# Editing a nanobody against a VapC family toxin

The target is a type II toxin-antitoxin system VapC family toxin from a Ktedonobacteraceae bacterium.

Target sequence: MNNIVVVDTSVVVKWIVTVSDSDIARALLAEWTNKNVRMLAPTLLVYEAVNSLYKYIRAGQMPLEDAELGLRKVIFPLVTLDNSKEPSFSLRTIALASQFHLPATYDAHYLALAEREGCELWTADT

Starting nanobody, numbered sequentially along the chain: EVQLVESGGGLVQAGGSLRLSCVASGIIIDDNFMAWYRQPPGNERDWVATIIAKFEYYADSVKGRFTVSRDNAKNTLYLQMNSLEPEDTATYYCWDLKYQIWGQGTLVTVSS

This is the structural model for those sequences.
């Protein structure tokens, strides 16, 4: 079984956006690709990444062309999207959100995936 | 035959500059994920810089001094190395993720 990490939106958008802690996210990308680490995320990543990049565009921190190029050439080619629709995964996601008293289940999808795969979840969120 | 060939290494004084080239043959490098690594004498291979399409990524030790670029018309990857320090002495390799191939390396020696 290859080395696997789960990555969330906060990490992957920093591969293509330049903000104060992007250097850490970009160094991790280089390390993971060099060591053939498989970068995994739930399909929720697609919606969250697009929304997050749009916020950077509105804030004047990124041109639209760079967001398109970054999604097409960096994020989507490098991240494997998990498309499991097993009810047990959804129920575990709800259980984790409840256990940690989360206001919504979005973060819990990433946690549940990392738990299922027995791997680390990497996030740049506090 | 698919290969990457580095050139441009040599002996340079501290504070000097060198430009390394990595010419690809048998493949088209386009927007590929390509990287420069270096292996100092007696040490492991370290990451230096990566380019994916227009996005450039640098190790902390070289940021601000090194610039990675490519010329698709010449099917060539470059590493511009400025403000060289003795610690930059190493054999430099280029690498392509898509084809998972390494070049043979080019030696850079930085004297004090």
């Amino acid at each position: 079984m290859n080395n696997i990490v789960v990555v969330d939106t906060s990490v992957v958008v920093k591969w293509i956006v330049t903000v104060s802690d992007s250097d850490i996210a970009r160094a991790l990308l280089a390390e993971w690709t060099n060591k053939n680490v498989r970068m995994l995320a739930p399909t929720l990543l697609v919606y969250e990444a697009v929304n997050s990049l749009y916020k950077y565009i509105r804030a004047g921190q990124m041109p639209l062309e760079d967001a398109e190029l970054g999604l097409r050439k960096v994020i989507f080619p490098l991240v494997t999207l998990d498309n499991s629709k097993e009810p047990s995964f959804s129920l575990r996601t709800i259980a984790l959100a409840s256990q940690f008293h989360l206001p919504a289940t979005y973060d819990a999808h990433y946690l549940a995936l990392a738990e299922r795969e027995g791997c680390e979840l990497w996030t740049a969120d506090t | 035959e698919v290969q990457l060939v580095e050139s441009g290494g040599g002996l340079v004084q501290a504070g000097g500059s060198l430009r390394l080239s990595c010419v690809a043959s048998g493949i088209i490098i386009d927007d590929n994920f390509m990287a420069w690594y270096r292996q100092p004498p007696g040490n492991e291979r370290d990451w230096v810089a990566t380019i994916i399409a227009k996005f450039e990524y640098y190790a902390d030790s070289v940021k601000g001094r090194f610039t990675v670029s490519r010329d698709n018309a010449k099917n060539t990857l470059y590493l511009q190395m400025n403000s060289l320090e003795p610690e930059d002495t190493a054999t430099y390799y280029c690498w392509d993720l898509k084809y998972q191939i390494w070049g043979q390396g080019t030696l850079v020696t930085v004297s004090s």

Every structure and binding outcome here is a computed prediction, and nothing has been measured.

## A53L

Q: The binder's A53, in CDR2, rests against the target's L69 and K73. Does A53L strengthen the predicted hold on the target?

A: No, predicted binding gets much weaker, and the candidate cannot be placed reliably. Alanine probably fills the available space, leaving no room for leucine. The starting design remains the running best.

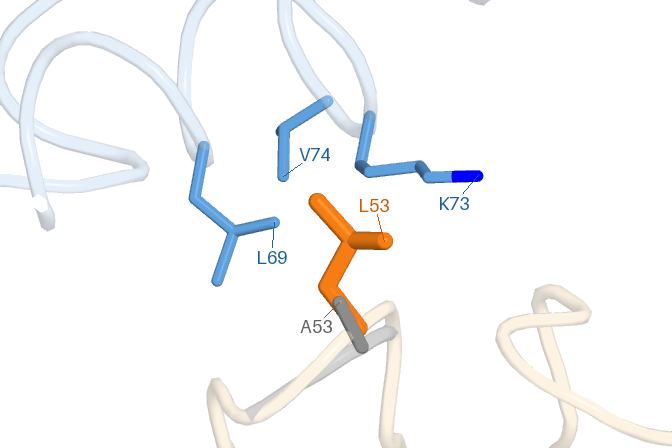
A53L laid onto the earlier pose near target L69, K73 and V74, with the old side chain gray, the new one orange and target residues blue. These views use one predicted model apiece and draw its polar contacts as dashes; only those that persist from model to model count as bonds in the text.

## Y57T

Q: Y57, in the binder's CDR2, lies against target W15 and R26 and hydrogen bonds to the W15 backbone. Is the Y57T candidate predicted to bind worse than the running best?

A: Yes, it is worse, and its pose is uncertain. Threonine is likely too short to replace a flat ring against these large side chains. Y57 stays.

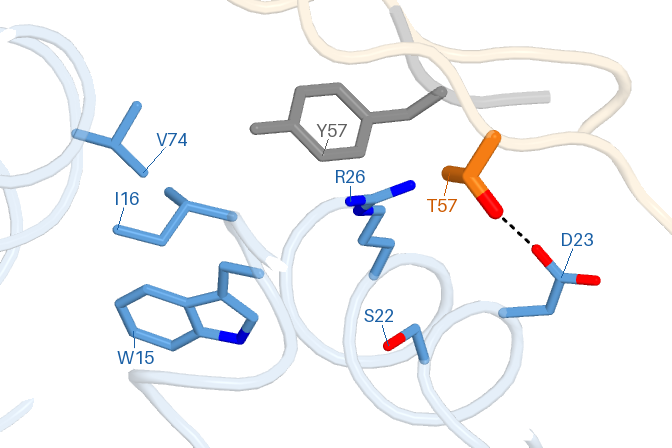
Y57T with target W15, D23 and R26.

## L97K

Q: The binder's L97, in CDR3, only grazes target L78. How does L97K rate in the prediction: helps, hurts, or neutral?

A: It helps, and this candidate becomes the running best. K97 brushes target T33 and L78, while binder Y57 gains contact with target L29. Lysine may suit a partly exposed position better than leucine, though such light contacts do not really explain the gain.

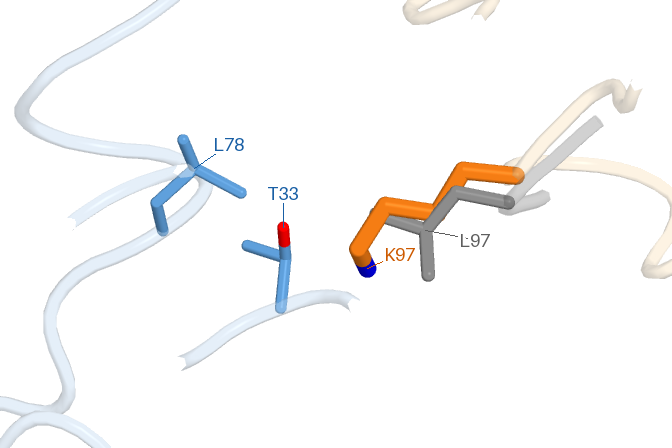
L97K with target T33 and L78.

## F55R

Q: F55, in the binder's CDR2, nestles among target I16, L69, G70 and V74. Does F55R cost us any predicted binding?

A: Yes, a great deal, and no dependable pose emerges. Arginine would put a charge into a nonpolar pocket while removing the ring that seems to fill it. F55 stays.

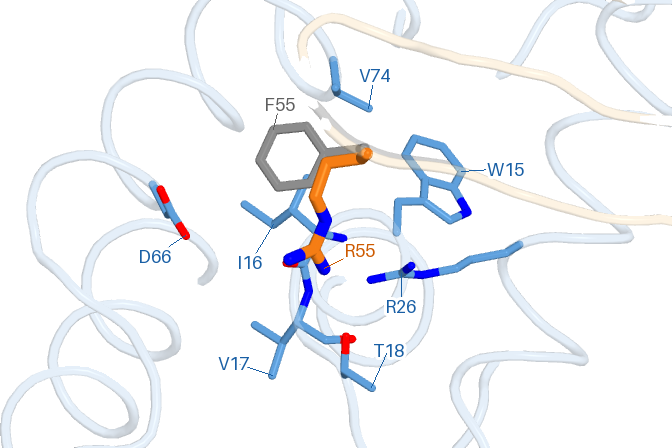
F55R laid onto the earlier pose near target W15, I16, D66 and V74.

## E56D

Q: The binder's E56, in CDR2, makes only glancing contact with target R26. Is predicted binding stronger or weaker with E56D?

A: Neither; it is about equal. The shorter aspartate keeps the negative charge and the same faint contact, suggesting that little depends on side-chain length here. The edit is not carried forward.

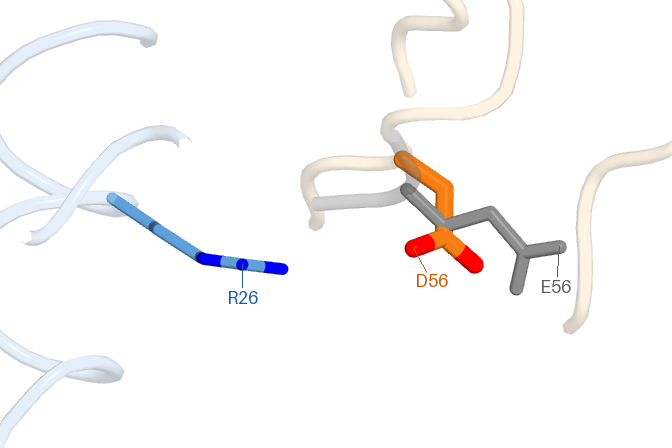
E56D with target R26.

## F55I

Q: The ring of binder F55 touches target I16, L69, G70 and V74. Does F55I strengthen the modelled binding?

A: No, it gets far weaker. Isoleucine keeps only the I16 contact, and neighboring binder K54 no longer rests against target D66. Being hydrophobic is apparently not enough, as a smaller, branched side chain fails to span the pocket. F55 is retained.

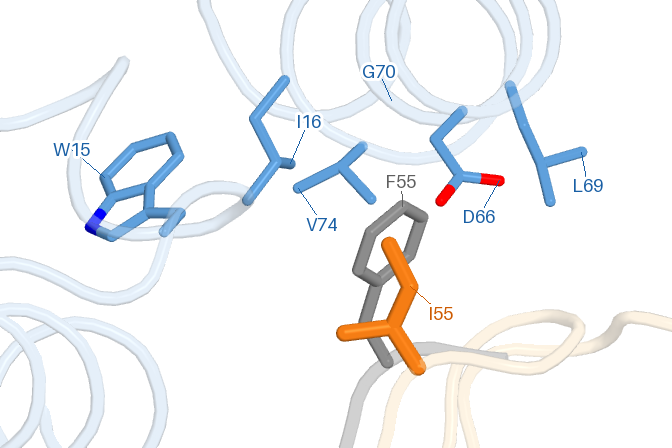
F55I with target I16, L69, G70 and V74.

## I52Y

Q: In the running best, the binder's CDR2 residue I52 leans on target K73 and V74. Is the I52Y candidate expected to bind worse?

A: Yes, much worse, with no trustworthy placement on the target. The space beside V74 seems matched to a medium-sized aliphatic group, which a tyrosine ring would overfill. I52 stays.

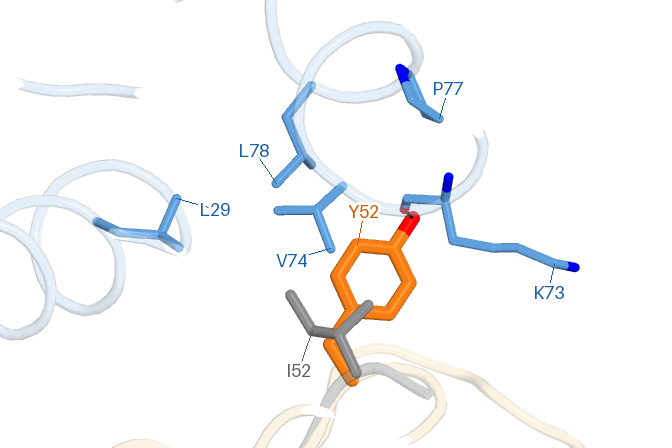
I52Y with target K73, V74 and L78.

## F33L

Q: The binder's F33, in CDR1, sits against target T33 and L78. Does F33L help, hurt, or leave predicted binding unchanged?

A: It helps, and joins L97K in the running best. Leucine keeps both contacts. Binder W95 now meets target N34, and binder Q100 hydrogen bonds to target N36. The smaller side chain may let CDR3 settle closer, outweighing two apparent drawbacks: binder I52 loses target K73, and binder D60 sits near the like-charged target D23.

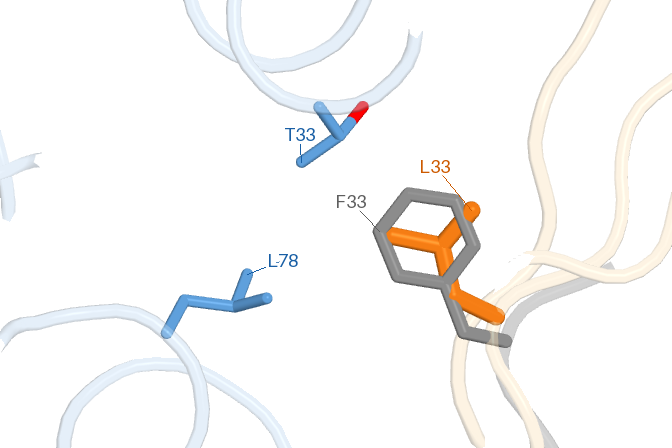
F33L with target T33 and L78.

## K54H

Q: K54, in the binder's CDR2, forms a salt bridge with target D66 and touches L69. Does K54H cost anything in computed binding?

A: Yes, binding is predicted to drop. Histidine still touches L69, but offers D66 a hydrogen bond in place of the salt bridge, and binder A53 loses its contact with L69. A mostly uncharged ring is probably a poorer partner for aspartate than lysine is. K54 stays.

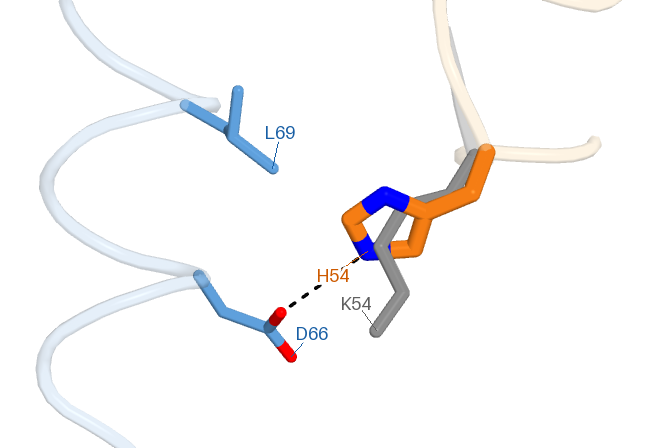
K54H with target D66 and L69.

## F55L

Q: Binder F55 still occupies the pocket formed by target I16, L69, G70 and V74. Which word fits the F55L candidate's predicted binding: stronger or weaker?

A: Weaker, by a wide margin. Leucine reaches only L69. The binder also loses the contacts of A53 with target L69 and Y57 with target W15, along with the K54 salt bridge. New contacts, including a hydrogen bond from binder Y37 to the target's A30 backbone, do not compensate. The phenyl ring appears to seat the whole loop, and it stays.

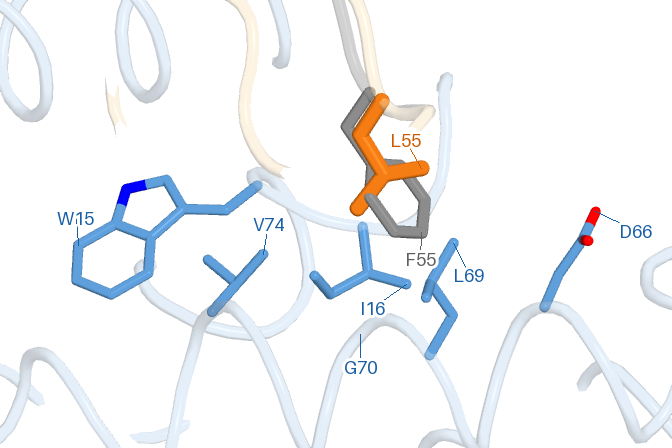
F55L with target I16, L69, G70 and V74.

## F55D

Q: The same binder residue, F55, faces the nonpolar surface of target I16, L69, G70 and V74. Does F55D strengthen the predicted interaction?

A: No, it weakens sharply, and the pose is unreliable. Aspartate is too small to fill the pocket, and burying its charge is likely costly. The running best is unchanged.

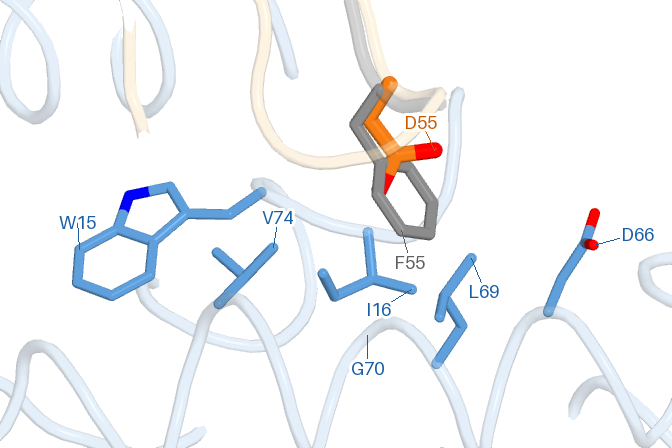
F55D laid onto the earlier pose near target I16, L69, G70 and V74.

## Y57R

Q: Binder Y57 now contacts target W15, R26 and L29, and hydrogen bonds to the W15 backbone. Is the Y57R candidate modelled as a worse binder than the running best?

A: Yes, far worse. Arginine hydrogen bonds to the backbone of target K14, W15 and I16, and touches W15, I16 and R26. However, binder K63 loses its salt bridge with target D23 and ends up near the positive R26. The long, charged side chain may pull the binder out of position, so extra hydrogen bonds need not mean a better fit. The edit is dropped.

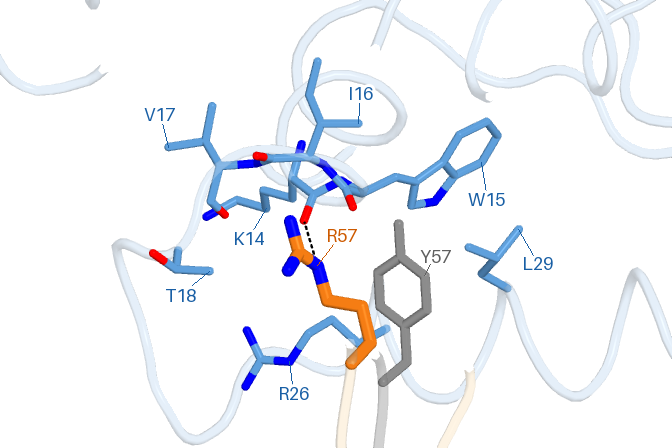
Y57R with target K14, W15, I16 and R26.

## D31N

Q: The binder's D31, in CDR1, lies against target K73 and forms a salt bridge with it. What is the predicted verdict on D31N: helps, hurts, or neutral?

A: It hurts. Asparagine keeps the contact with K73 but cannot form the salt bridge. Because the two side chains are so alike in shape, the missing charge is the likely cause. D31 stays.

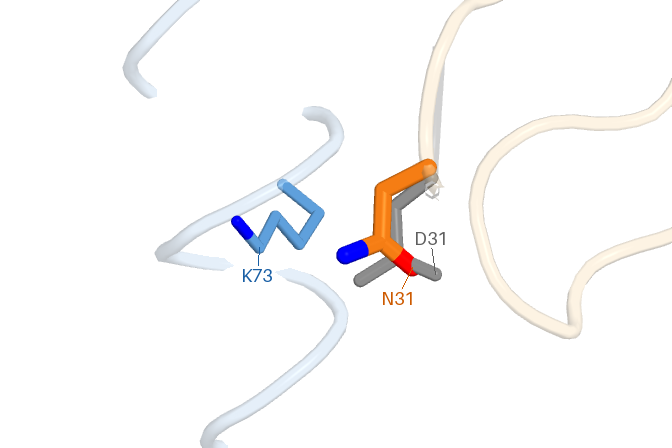
D31N with target K73.

## W95N

Q: W95, in the binder's CDR3, covers target T33 and N34. Does W95N cost us any modelled binding?

A: Yes, some is lost. Asparagine makes no lasting contact with the target, and binder W47 loses touch with target A27. Binder K97 trades its packing against target T33 for hydrogen bonds to the T33 backbone and N36, but these probably cannot replace tryptophan's broad surface. W95 is retained.

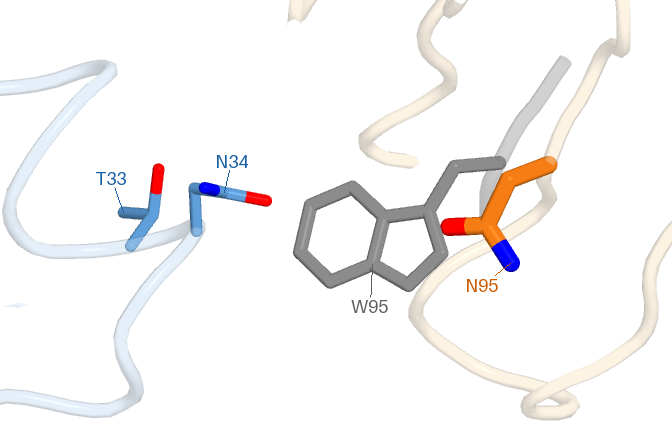
W95N with target T33 and N34.

## I52G

Q: In the running best, binder I52 rests on target V74. Is the I52G candidate's expected binding stronger or weaker?

A: Much weaker, and the model cannot settle on a pose. Glycine likely leaves a gap at V74 and loosens CDR2. Together with I52Y, this suggests a narrow range of acceptable sizes. I52 stays.

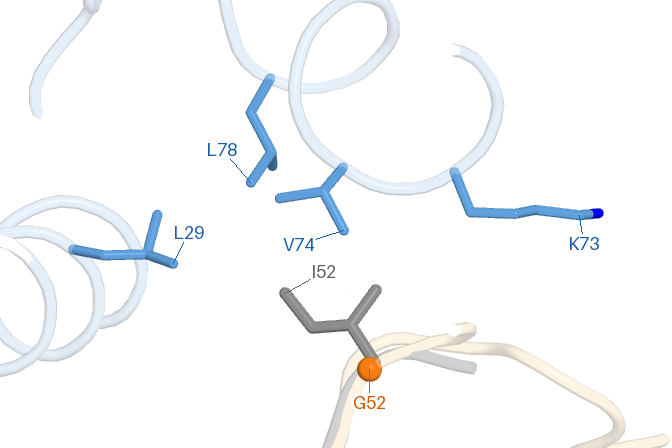
I52G laid onto the earlier pose near target K73, V74 and L78.

## Q100K

Q: The binder's Q100, in CDR3, hydrogen bonds to N36 in a target loop. Does Q100K strengthen the computed hold on the target?

A: No, it gets weaker. Lysine finds no stable contact. Glutamine's amide can both donate and accept hydrogen bonds, which may make it a better match for asparagine. The edit is not kept.

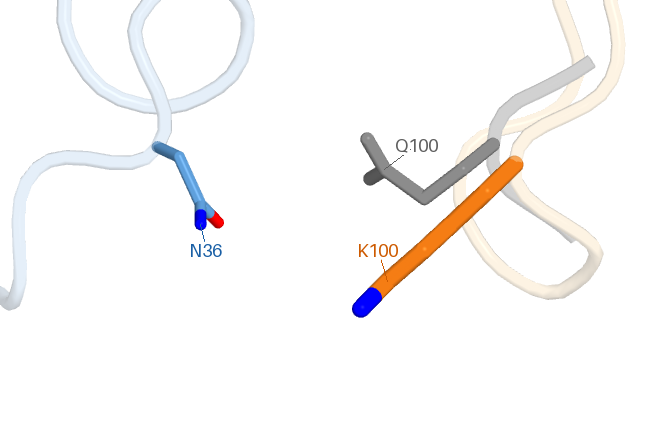
Q100K with target N36.

## F55I alongside F33L

Q: With F33L now in place, binder F55 has the same target partners: I16, L69, G70 and V74. Is F55I predicted to bind worse than this running best?

A: Yes, far worse again. Isoleucine merely skims target W15, I16 and V74, although binder I52 regains target K73. A similar result in both backgrounds supports the idea that the pocket needs phenylalanine's size and flat shape. F55 stays.

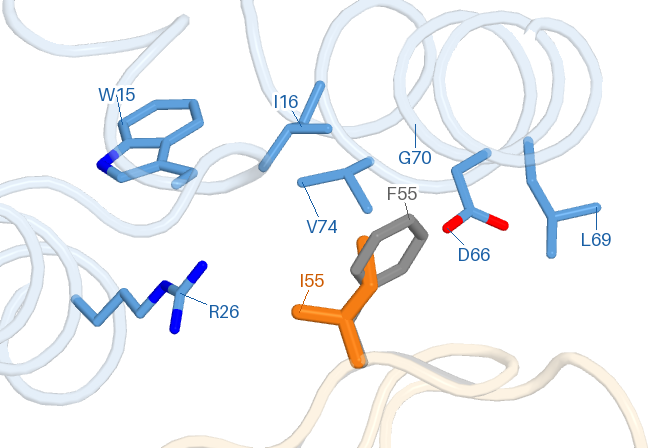
F55I with target W15, I16, L69 and V74.

## Y57D

Q: Binder Y57 sets its ring against target W15, R26 and L29 and hydrogen bonds to the W15 backbone. By prediction, is Y57D helpful, harmful, or neutral?

A: Very harmful, with no convincing pose. Aspartate could in principle pair with target R26, but it lacks the ring and would bring a negative charge near target D23, either of which could explain the loss. The running best is unchanged.

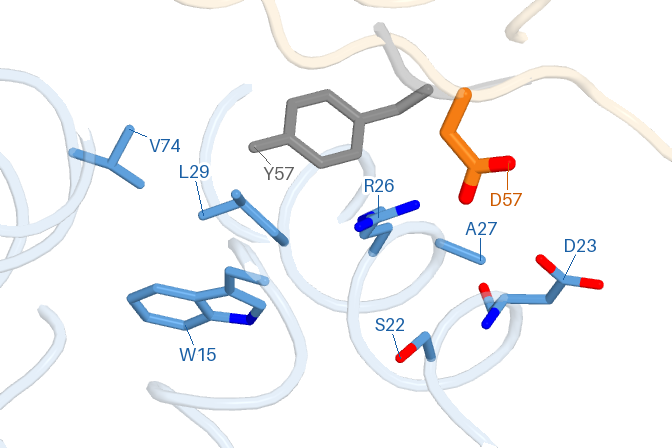
Y57D with target W15, D23, R26 and L29.

## Y57H

Q: Binder Y57 again starts with its hydrogen bond to the target's W15 backbone and its contacts with W15, R26 and L29. Does Y57H cost us any predicted binding?

A: No, it gains, and becomes the running best. Histidine gives up L29 but keeps the hydrogen bond and the contacts with W15 and R26. In the binder's framework, Y37 gains a hydrogen bond to the target's A30 backbone, and W102 meets target N34. Unlike threonine, arginine and aspartate, histidine preserves an aromatic ring, and its smaller size may let the framework move closer.

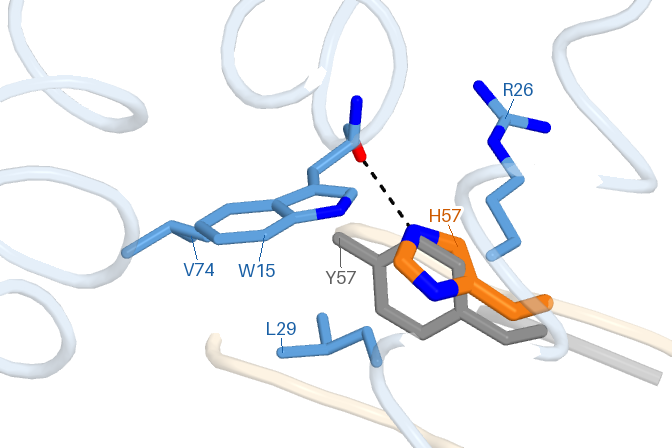
Y57H with target W15, R26 and L29.

## The overall best design

The best design carries L97K, F33L and Y57H. It is predicted to bind far better than the starting nanobody, and its modelled interface is confident.

Final sequence: EVQLVESGGGLVQAGGSLRLSCVASGIIIDDNLMAWYRQPPGNERDWVATIIAKFEHYADSVKGRFTVSRDNAKNTLYLQMNSLEPEDTATYYCWDKKYQIWGQGTLVTVSS

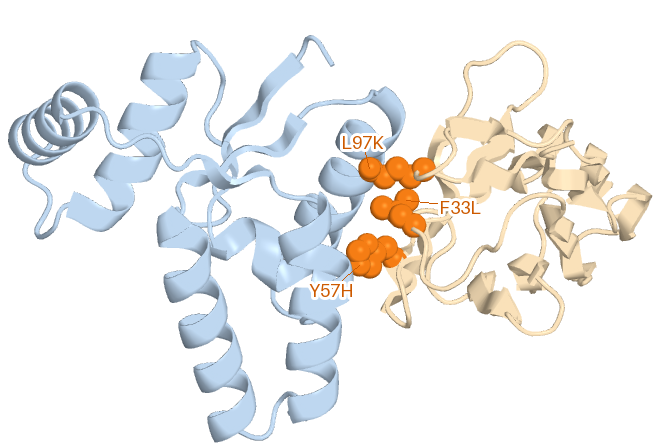
The whole final complex, with the target pale blue, the binder pale orange and the side chains that differ from the start as orange spheres.

## What this target wants from a binder

The predictions favor a closely fitted CDR2 against the target's helices. Binder position 55 wants phenylalanine in the pocket of target I16, L69, G70 and V74. Beside it, isoleucine at 52 and alanine at 53 appear to be the appropriate sizes. Position 57 favors a polar aromatic ring that lies against target W15 and R26 and hydrogen bonds to the W15 backbone, with histidine ahead of tyrosine.

Around this core, the models favor complementary charges: binder D31 for target K73, and binder K54 for target D66. Near target T33, N34, N36 and L78, they prefer leucine at binder position 33, tryptophan at 95, lysine at 97 and glutamine at 100. The binder's framework also takes part, with Y37, W47 and W102 along the target helix from A27 to N34, and K63 paired with target D23.

The predictions argue against aliphatic or charged replacements at binder position 55, losing the ring at 57, adding bulk at 52 or 53, stripping down 52 or 95, and removing the charge at 31 or 54.